Antibody recognition of a TusD homolog

The target is the sulfurtransferase TusD homolog from Aliivibrio fischeri.

Target sequence: MSLVYGLVVNGPAYGSQASRKAFQFAEAVLAQGHSIKKVFFYQEGVLNASSLILPANDEVDITKQWQELALRHDIELETCVAAALRRGVIGEEEASQHQLKQHNLAVGFQQAGLGGLATALLKFDRVVQF

Starting antibody Fv: VH: QVQLQESGPGLVKPSETLSLTCTVSGFSIISSTWHWVRQAPGKGLEWLGVISYNRLPYYNTPFTSRLTISVDTSKNQFSLKLSSVTAADTAVYYCARFSRDEGDHWGQGTLVTVSS VL: EIVLTQSPDFQSVTPKEKVTITCRASQSVALLLHWYQQKPDQSPKLLIKHASTLESGIPSRFSGSGSGTDFTLTINSLEAEDAATYYCQQRRYLPWTFGQGTKLEIK

The two are predicted to dock like this:
């Protein structure tokens, strides 16, 4: 039986194992034929969505891994808009609204609010936090 | 009911740019990924690339320098441009959505011929 | 890039016979292997998803098996309408790839 998952990632791209563990979990459930509809990045997790992360040569580019996973499996990548703005991860729309010249939300990520997330998560078979 | 339909010129001259549009109806293009696949006459299927509705693309390796896939969310469309075409690019071109939950949605395909 | 190799390339078959088509991946694709049927002048039609799950509306004479690198599509009692070209496809890694195809004809 195929299950529909949603993931919530609370930990940053680096300095925590949360994002790596979430990605490994995602790959495992997808390889078994389950689906992941949404990965929601909250709190420090919004830092996974910065286009300005420069990993060391021997480090995994976790932002690129999430981007490619989403393309492989038709997964929505969402960041909490409030948490992201507070931490300097800014989408194009939010930059325009705040009259900023620059924005750094990586392509393929979408800002979203917690209200919409809560409603969407009620529709999944499983919700897993990291 | 989800439907995908390819449109564009059926004849393209060598060295020019092949341009196709896929119109999506019965489904919003938002929150999904959109694919192009082609098939030369008498040959197998060849995956060209994908784009997310928020414009993250990935192109198959032989096409990275010539292929551009784009999205117009206001028109519920996505498109393909393939530059510097040759006779080898003659094929039926399909647009598609590959859902893990809802199965596949394919366009009917449109033949594009590259000829002088 | 993951190469998918199908066998055979072509097979002429008699109705009611069992037909087996194999697909071998150059590296593991886990269960993320799909089977398509394509009739002349038609779009490909998904038959089997995730190695063994029959797509809705597909006759039960079709079945799939395998995982990792070796996969099989089986038609248990071939019908005339099953004359088509069959493709495997992997969706584990980008770029997605298809096998070269297996053409089935009716004797």
């Amino acid at each position: 039986m195929s299950l529909v998952y949603g993931l919530v990632v609370n930990g940053p791209a680096y300095g925590s194992q949360a994002s790596r563990k979430a990605f490994q979990f995602a790959e495992a459930v997808l390889a078994q034929g389950h689906s992941i509809k949404k990965v929601f990045f909250y709190q420090e997790g919004v830092l996974n969505a910065s286009s300005l992360i420069l990993p060391a040569n021997d480090e995994v580019d976790i932002t690129k891994q999430w981007q490619e996973l989403a393309l492989r499996h038709d997964i929505e990548l969402e960041t909490c808009v409030a948490a992201a703005l507070r931490r300097g991860v800014i989408g194009e729309e939010e930059a325009s609204q705040h009259q900023l010249k620059q924005h750094n939300l990586a392509v393929g990520f979408q800002q979203a609010g917690l209200g919409g997330l809560a409603t969407a998560l009620l529709k999944f078979d499983r919700v897993v936090q990291f | 009911q989800v439907q995908l339909q390819e449109s564009g010129p059926g004849l393209v001259k060598p060295s020019e740019t092949l341009s196709l549009t896929c119109t999506v109806s019965g489904f919003s293009i938002i929150s999904s990924t959109w694919h192009w696949v082609r098939q030369a006459p008498g040959k197998g299927l060849e995956w060209l690339g994908v784009i997310s509705y928020n414009r993250l693309p990935y192109y198959n390796t032989p096409f990275t320098s010539r292929l551009t896939i784009s999205v117009d969310t206001s028109k519920n469309q996505f498109s393909l441009k393939l530059s510097s075409v040759t006779a080898a690019d003659t094929a039926v071109y399909y647009c598609a959505r590959f859902s893990r939950d809802e199965g596949d949605h394919w366009g009917q395909g449109t033949l594009v011929t590259v000829s002088s | 890039e993951i190469v998918l190799t199908q066998s055979p390339d072509f097979q002429s078959v008699t109705p009611k016979e069992k037909v087996t088509i194999t697909c071998r991946a150059s590296q593991s694709v886990a269960l993320l292997l799909h089977w398509y049927q394509q009739k002349p002048d038609q779009s490909p039609k998904l038959l089997i998803k995730h190695a063994s799950t029959l797509e809705s509306g597909i006759p039960s004479r079709f079945s799939g098996s395998g995982s990792g690198t070796d996969f099989t599509l089986t038609i248990n009692s071939l019908e005339a309408e099953d004359a088509a070209t069959y493709y495997c496809q992997q969706r584990r890694y980008l770029p997605w790839t298809f096998g070269q195809g297996t053409k089935l004809e009716i004797k």

All structures and all shifts in binding described here are computed, and none has been checked by experiment. Numbering runs sequentially along each chain. Antibody residues carry the label VH or VL, and unlabelled residues belong to the target.

The starting design sits across two helices and their neighbouring loops. VL A30, VL L31, VL L32 and VL H50 cover the end of one helix, from L30 to G33. On the other, VH T33, VH V50 and VH L56 gather around L71, while VL L94 and VL W96 lie against R72. CDR-H1 reaches D74 and E76, CDR-H2 meets the loop at G108, and CDR-H3 contacts H73 and S35. Each mutant is made from, and compared with, the working design, meaning the best design so far.

1. VL L31S shortens a leucine that rests on Q32 and shares a backbone hydrogen bond with A31. The mutation is expected to reduce affinity and is dropped. Serine bonds to the A31 backbone but no longer covers Q32, which suggests that a small polar group cannot replace the leucine's packing.

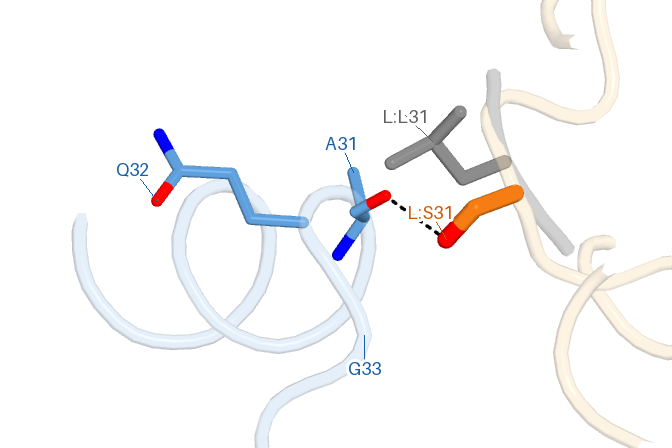
VL L31S beside A31, Q32 and G33, with the old side chain gray, the new one orange and target residues blue. These views use one predicted model apiece and draw its polar contacts as dashes; the discussion ignores those that don't recur across predictions.

2. VH N54I replaces an asparagine bonded to the G108 backbone, and VL W96Y changes the ring lying against R72. A large reduction in affinity is expected, and neither is kept. Isoleucine touches G108 and Q110, with a main-chain bond to G108, while tyrosine bonds to the R72 backbone. VH L56 loses Q67, L71 and V107 as VH R55 moves in. This rearrangement may be the cost, though neither mutation can be singled out.

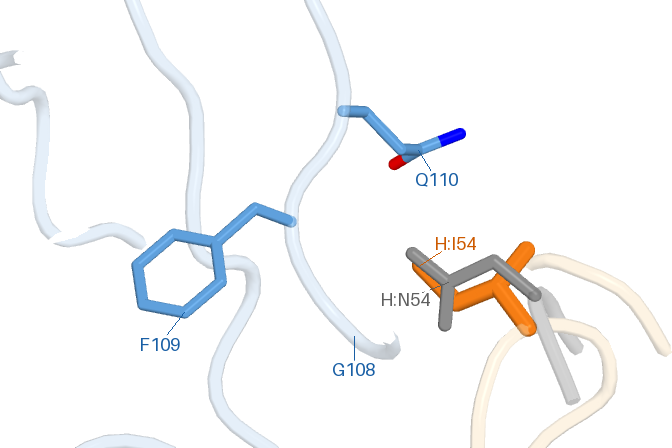
VH N54I with G108, F109 and Q110.

3. VH D101I removes an aspartate hydrogen-bonded to S35, and VL W96F puts a smaller ring against R72. The pair is expected to enhance affinity slightly and enters the working design. Isoleucine lies against V4 and S35, and phenylalanine preserves the R72 contact. Added nonpolar packing may help, but the credit cannot be divided.

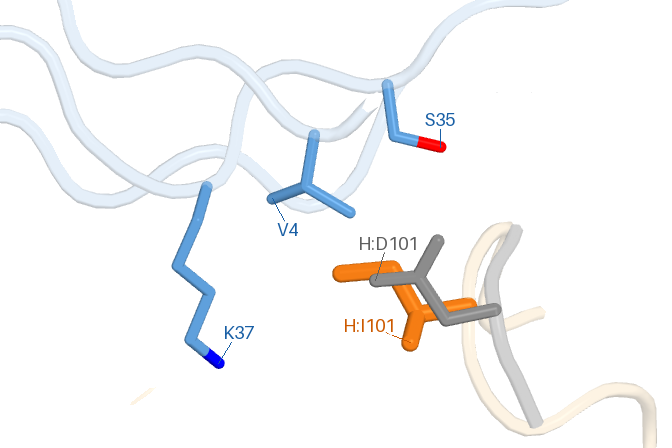
VH D101I with V4, S35 and K37.

4. VH V50Y enlarges a valine touching L71, while VL L31M replaces the leucine at A31 and Q32. Affinity is expected to fall sharply, so both are set aside. The complex cannot be modelled reliably. Crowding by tyrosine near L71 is conceivable, but no contacts are available to support the idea.

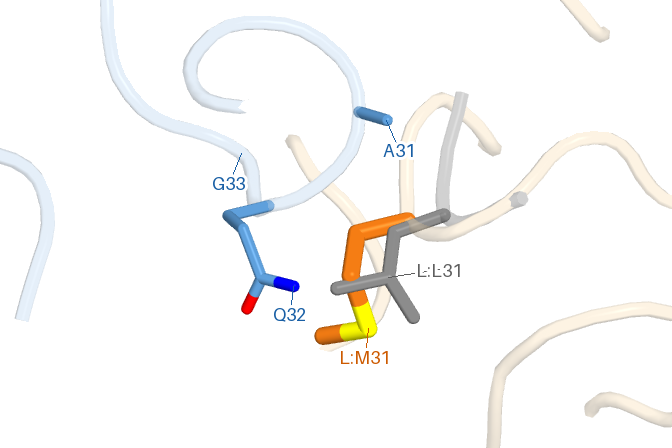
VL L31M with A31, Q32 and G33.

5. VH R100S trims an arginine that lies against L30 and H73 and hydrogen-bonds to H73 and the backbones of L30 and H34. This mutation is expected to enhance affinity and is carried forward. Serine bonds to S35, and VL H50 gains a bond to the G33 backbone. Confining and desolvating a long, charged side chain may have cost more than its bonds returned.

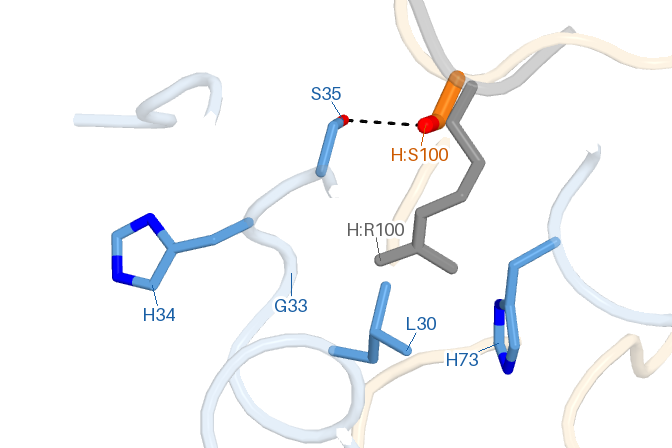
VH R100S with L30, G33, H34, S35 and H73.

6. VL F96Q exchanges the ring against R72 for a polar amide. Reduced affinity is expected, and phenylalanine stays. Glutamine hardly reaches R72, probably giving up the favorable contact that an aromatic face offers arginine.

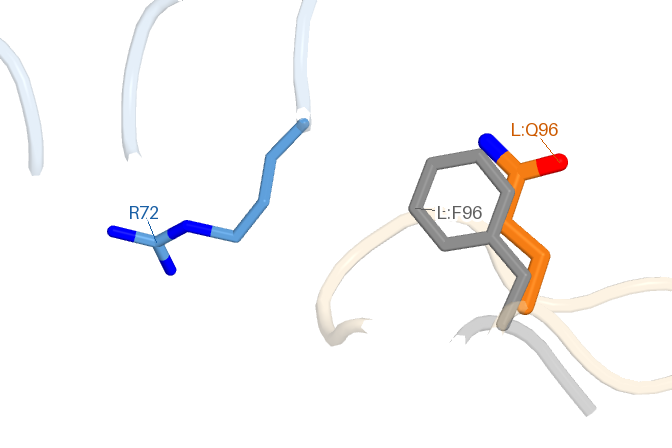
VL F96Q beside R72.

7. VH S31G removes a side chain that rests against E76. The expected result is enhanced affinity, and this mutant becomes the working design. Glycine only grazes D74 and E76, and VH Y53 loses a hydrogen bond to Q110. The contacts do not explain the gain, although glycine might let the loop settle with less strain.

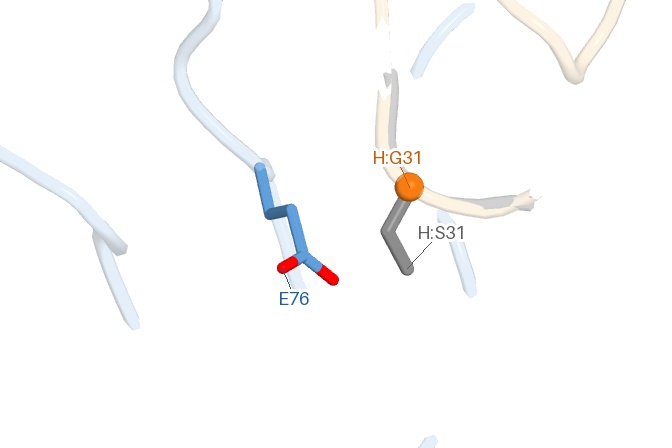
VH S31G beside E76.

8. VH N54F substitutes a ring for the amide bonded to the G108 backbone. It is expected to reduce affinity and is not retained. Phenylalanine spreads over G108, F109 and Q110, but the hydrogen bond disappears and VH L56 leaves G108. This stretch of backbone seems to prefer a polar partner.

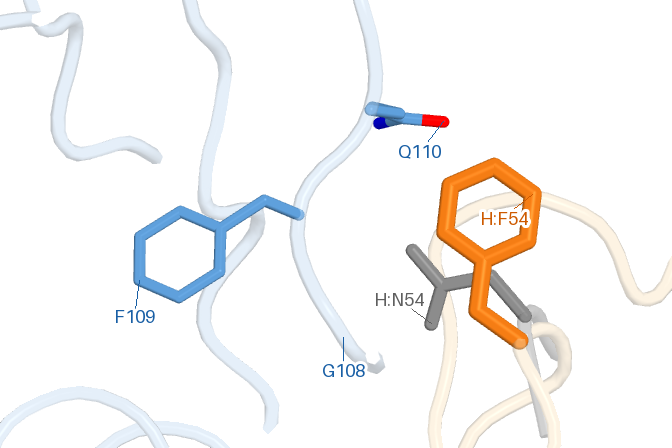
VH N54F with G108, F109 and Q110.

9. VH I101D restores aspartate where isoleucine now touches V4, S35 and K37. Expected affinity is essentially unchanged, and isoleucine remains. Aspartate forms a salt bridge with K37, perhaps offset by loss of the V4 contact and of the bond from VH S100 to S35. The tie hints that VL W96F contributed to the gain in mutant 3, but the surroundings have since changed.

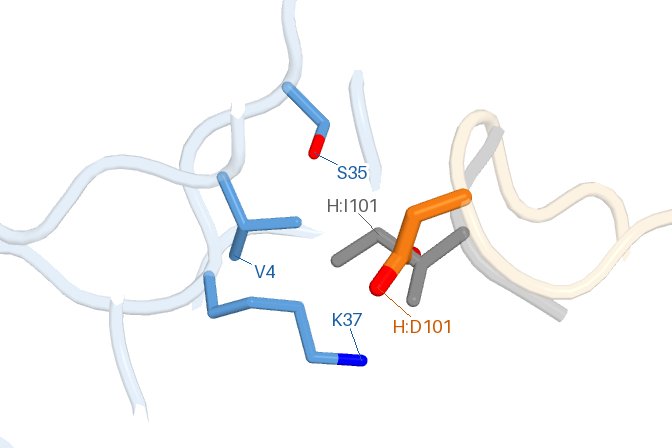
VH I101D with V4, S35 and K37.

10. VL R92W replaces an arginine whose backbone bonds to R72. Little change in affinity is expected, so the working design stands. Tryptophan keeps that bond and reaches E27, L30, A31 and H73, while VL L31 loses its bond to A31 and VL L32 leaves L30 and A31. One set of contacts appears to be traded for another.

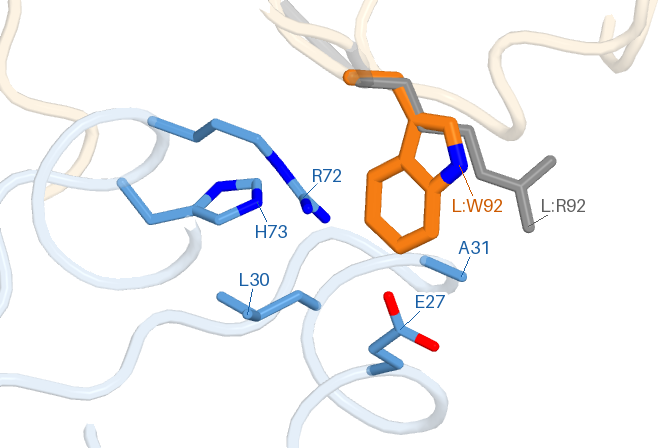
VL R92W with E27, L30, A31, R72 and H73.

11. VH L56T shortens a leucine spanning Q67, L71, V107 and G108, and VL L94Q replaces one lying against R72. Together they are expected to reduce affinity greatly, and both are discarded. No trustworthy binding geometry emerges. Loss of nonpolar surface is a plausible cause, with each mutation's share unknown.

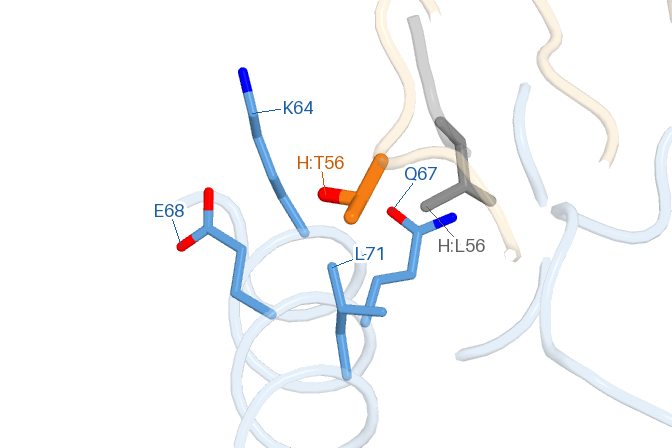
VH L56T with K64, Q67, E68 and L71, the old binder superimposed on the new pose.

12. VH L56W enlarges that same VH leucine, while VH R97Y removes an arginine that forms a salt bridge with D74 but sits near the like-charged K37. The mutant is expected to lose affinity and is passed over. Tryptophan retains Q67, L71 and V107 but not G108, and tyrosine touches and hydrogen-bonds to D74. Relief of repulsion may not repay the lost salt bridge, or the larger ring may fit less well.

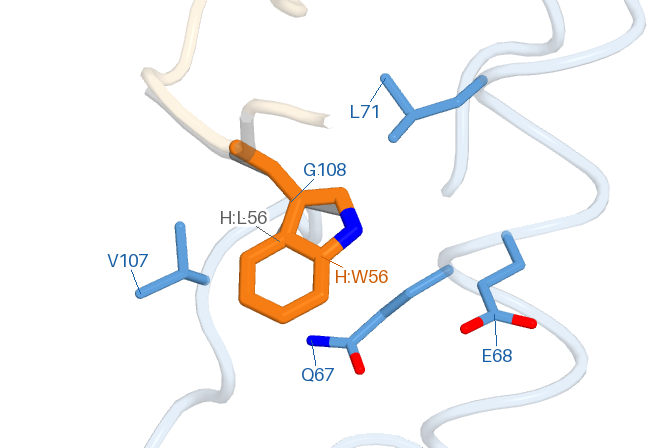
VH L56W with Q67, E68, L71, V107 and G108.

13. VH S52Y places a large ring where serine makes only glancing contact with L71 and G108. Expected affinity declines, and serine is kept. Tyrosine reaches A70 and bonds to the backbones of I75 and L77. However, VH L56 loses G108, VL L32 loses A31 and VL R92 loses its bond to R72, suggesting that the bulk shifts both chains.

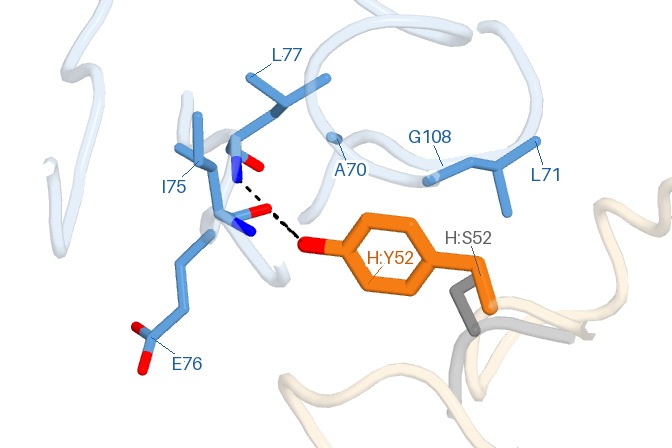
VH S52Y with A70, L71, I75, L77 and G108.

14. VH S32N lengthens a serine that scarcely meets D74, and VH T33V removes the hydroxyl from a threonine that touches L71 and bonds to D74 through both side chain and backbone. Affinity is expected to hold steady, and neither is adopted. Valine keeps the packing and the backbone bond, while asparagine supplies a bond to D74 that may compensate for the missing hydroxyl.

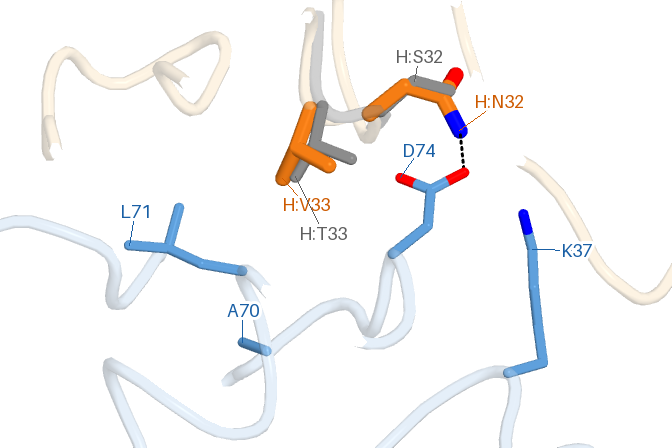
VH S32N and VH T33V with K37, A70, L71 and D74.

15. VH T33F puts a ring in place of the same threonine at L71 and D74. No appreciable change in affinity is expected, and threonine stays. Phenylalanine retains the backbone bond and contacts A70, L71, D74 and I75. Broader packing probably balances the lost side-chain hydrogen bond.

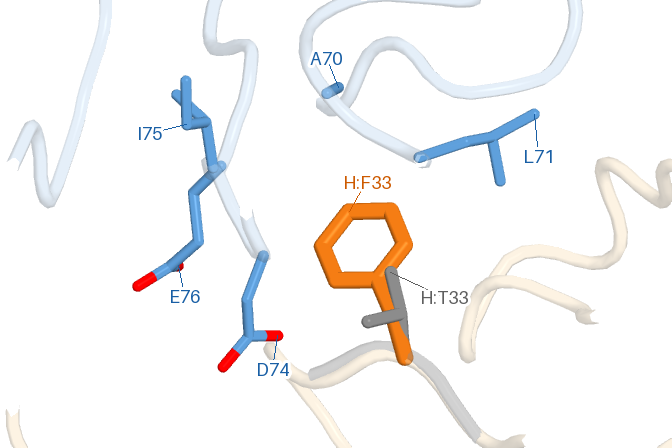
VH T33F with A70, L71, D74, I75 and E76.

16. VH R55Y replaces an arginine that just brushes V107, and VL L94Q changes the leucine against R72. The pair is expected to reduce affinity markedly and is rejected. Tyrosine lies on Q67, L71 and V107, while VH L56 loses Q67 and the side-chain bonds from VH N54 to G108 and VH T33 to D74 disappear. Glutamine still touches R72. Disturbance of CDR-H2 may be responsible, but VL L94Q, shared with mutant 11 and never tested alone, is also suspect.

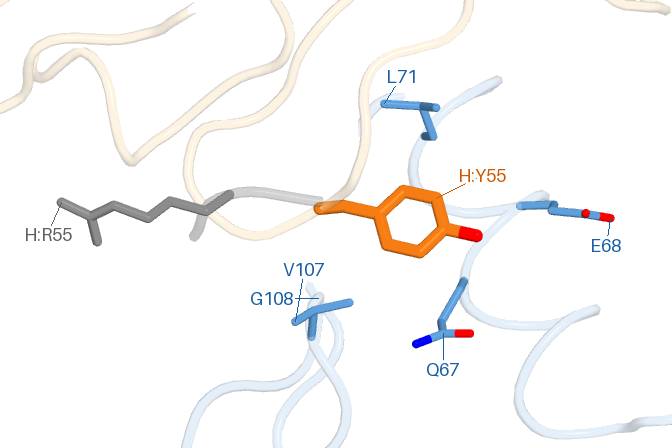
VH R55Y with Q67, E68, L71, V107 and G108.

The best design of the series carries VH S31G, VH R100S, VH D101I and VL W96F, and is expected to have much higher affinity than the starting design.

Its sequence: VH: QVQLQESGPGLVKPSETLSLTCTVSGFSIIGSTWHWVRQAPGKGLEWLGVISYNRLPYYNTPFTSRLTISVDTSKNQFSLKLSSVTAADTAVYYCARFSSIEGDHWGQGTLVTVSS VL: EIVLTQSPDFQSVTPKEKVTITCRASQSVALLLHWYQQKPDQSPKLLIKHASTLESGIPSRFSGSGSGTDFTLTINSLEAEDAATYYCQQRRYLPFTFGQGTKLEIK

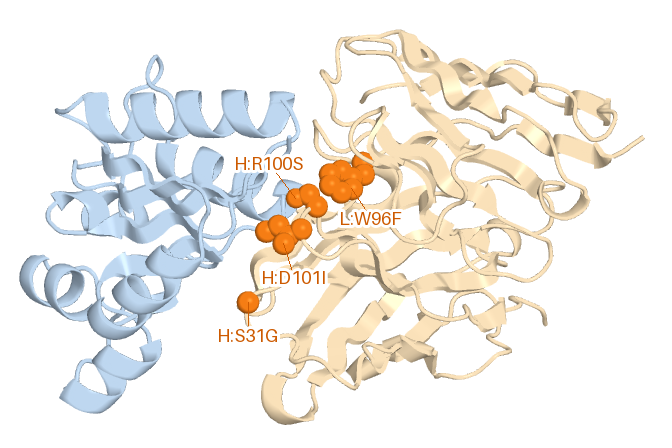
The whole final complex, with the target pale blue, the binder pale orange and side chains that differ from the start as orange spheres.

The predictions favor a binder that surrounds L71 with moderately sized nonpolar groups, VH V50 and VH L56, and meets R72 with VL L94 and an aromatic ring at VL 96. They also favor leucine at VL 31 against Q32 and asparagine at VH 54 for the G108 backbone. D74 is held by VH R97 and by VH 33, whose backbone bond persists with every side chain tried. Small residues are preferred at VH 31, VH 52 and VH 100, whereas VH 33, VH 101 and VL 92 tolerate quite different chemistry. The predictions argue against adding bulky rings in CDR-H2 or making the nonpolar contacts at L71 and R72 polar, although several such mutations were tested only in pairs.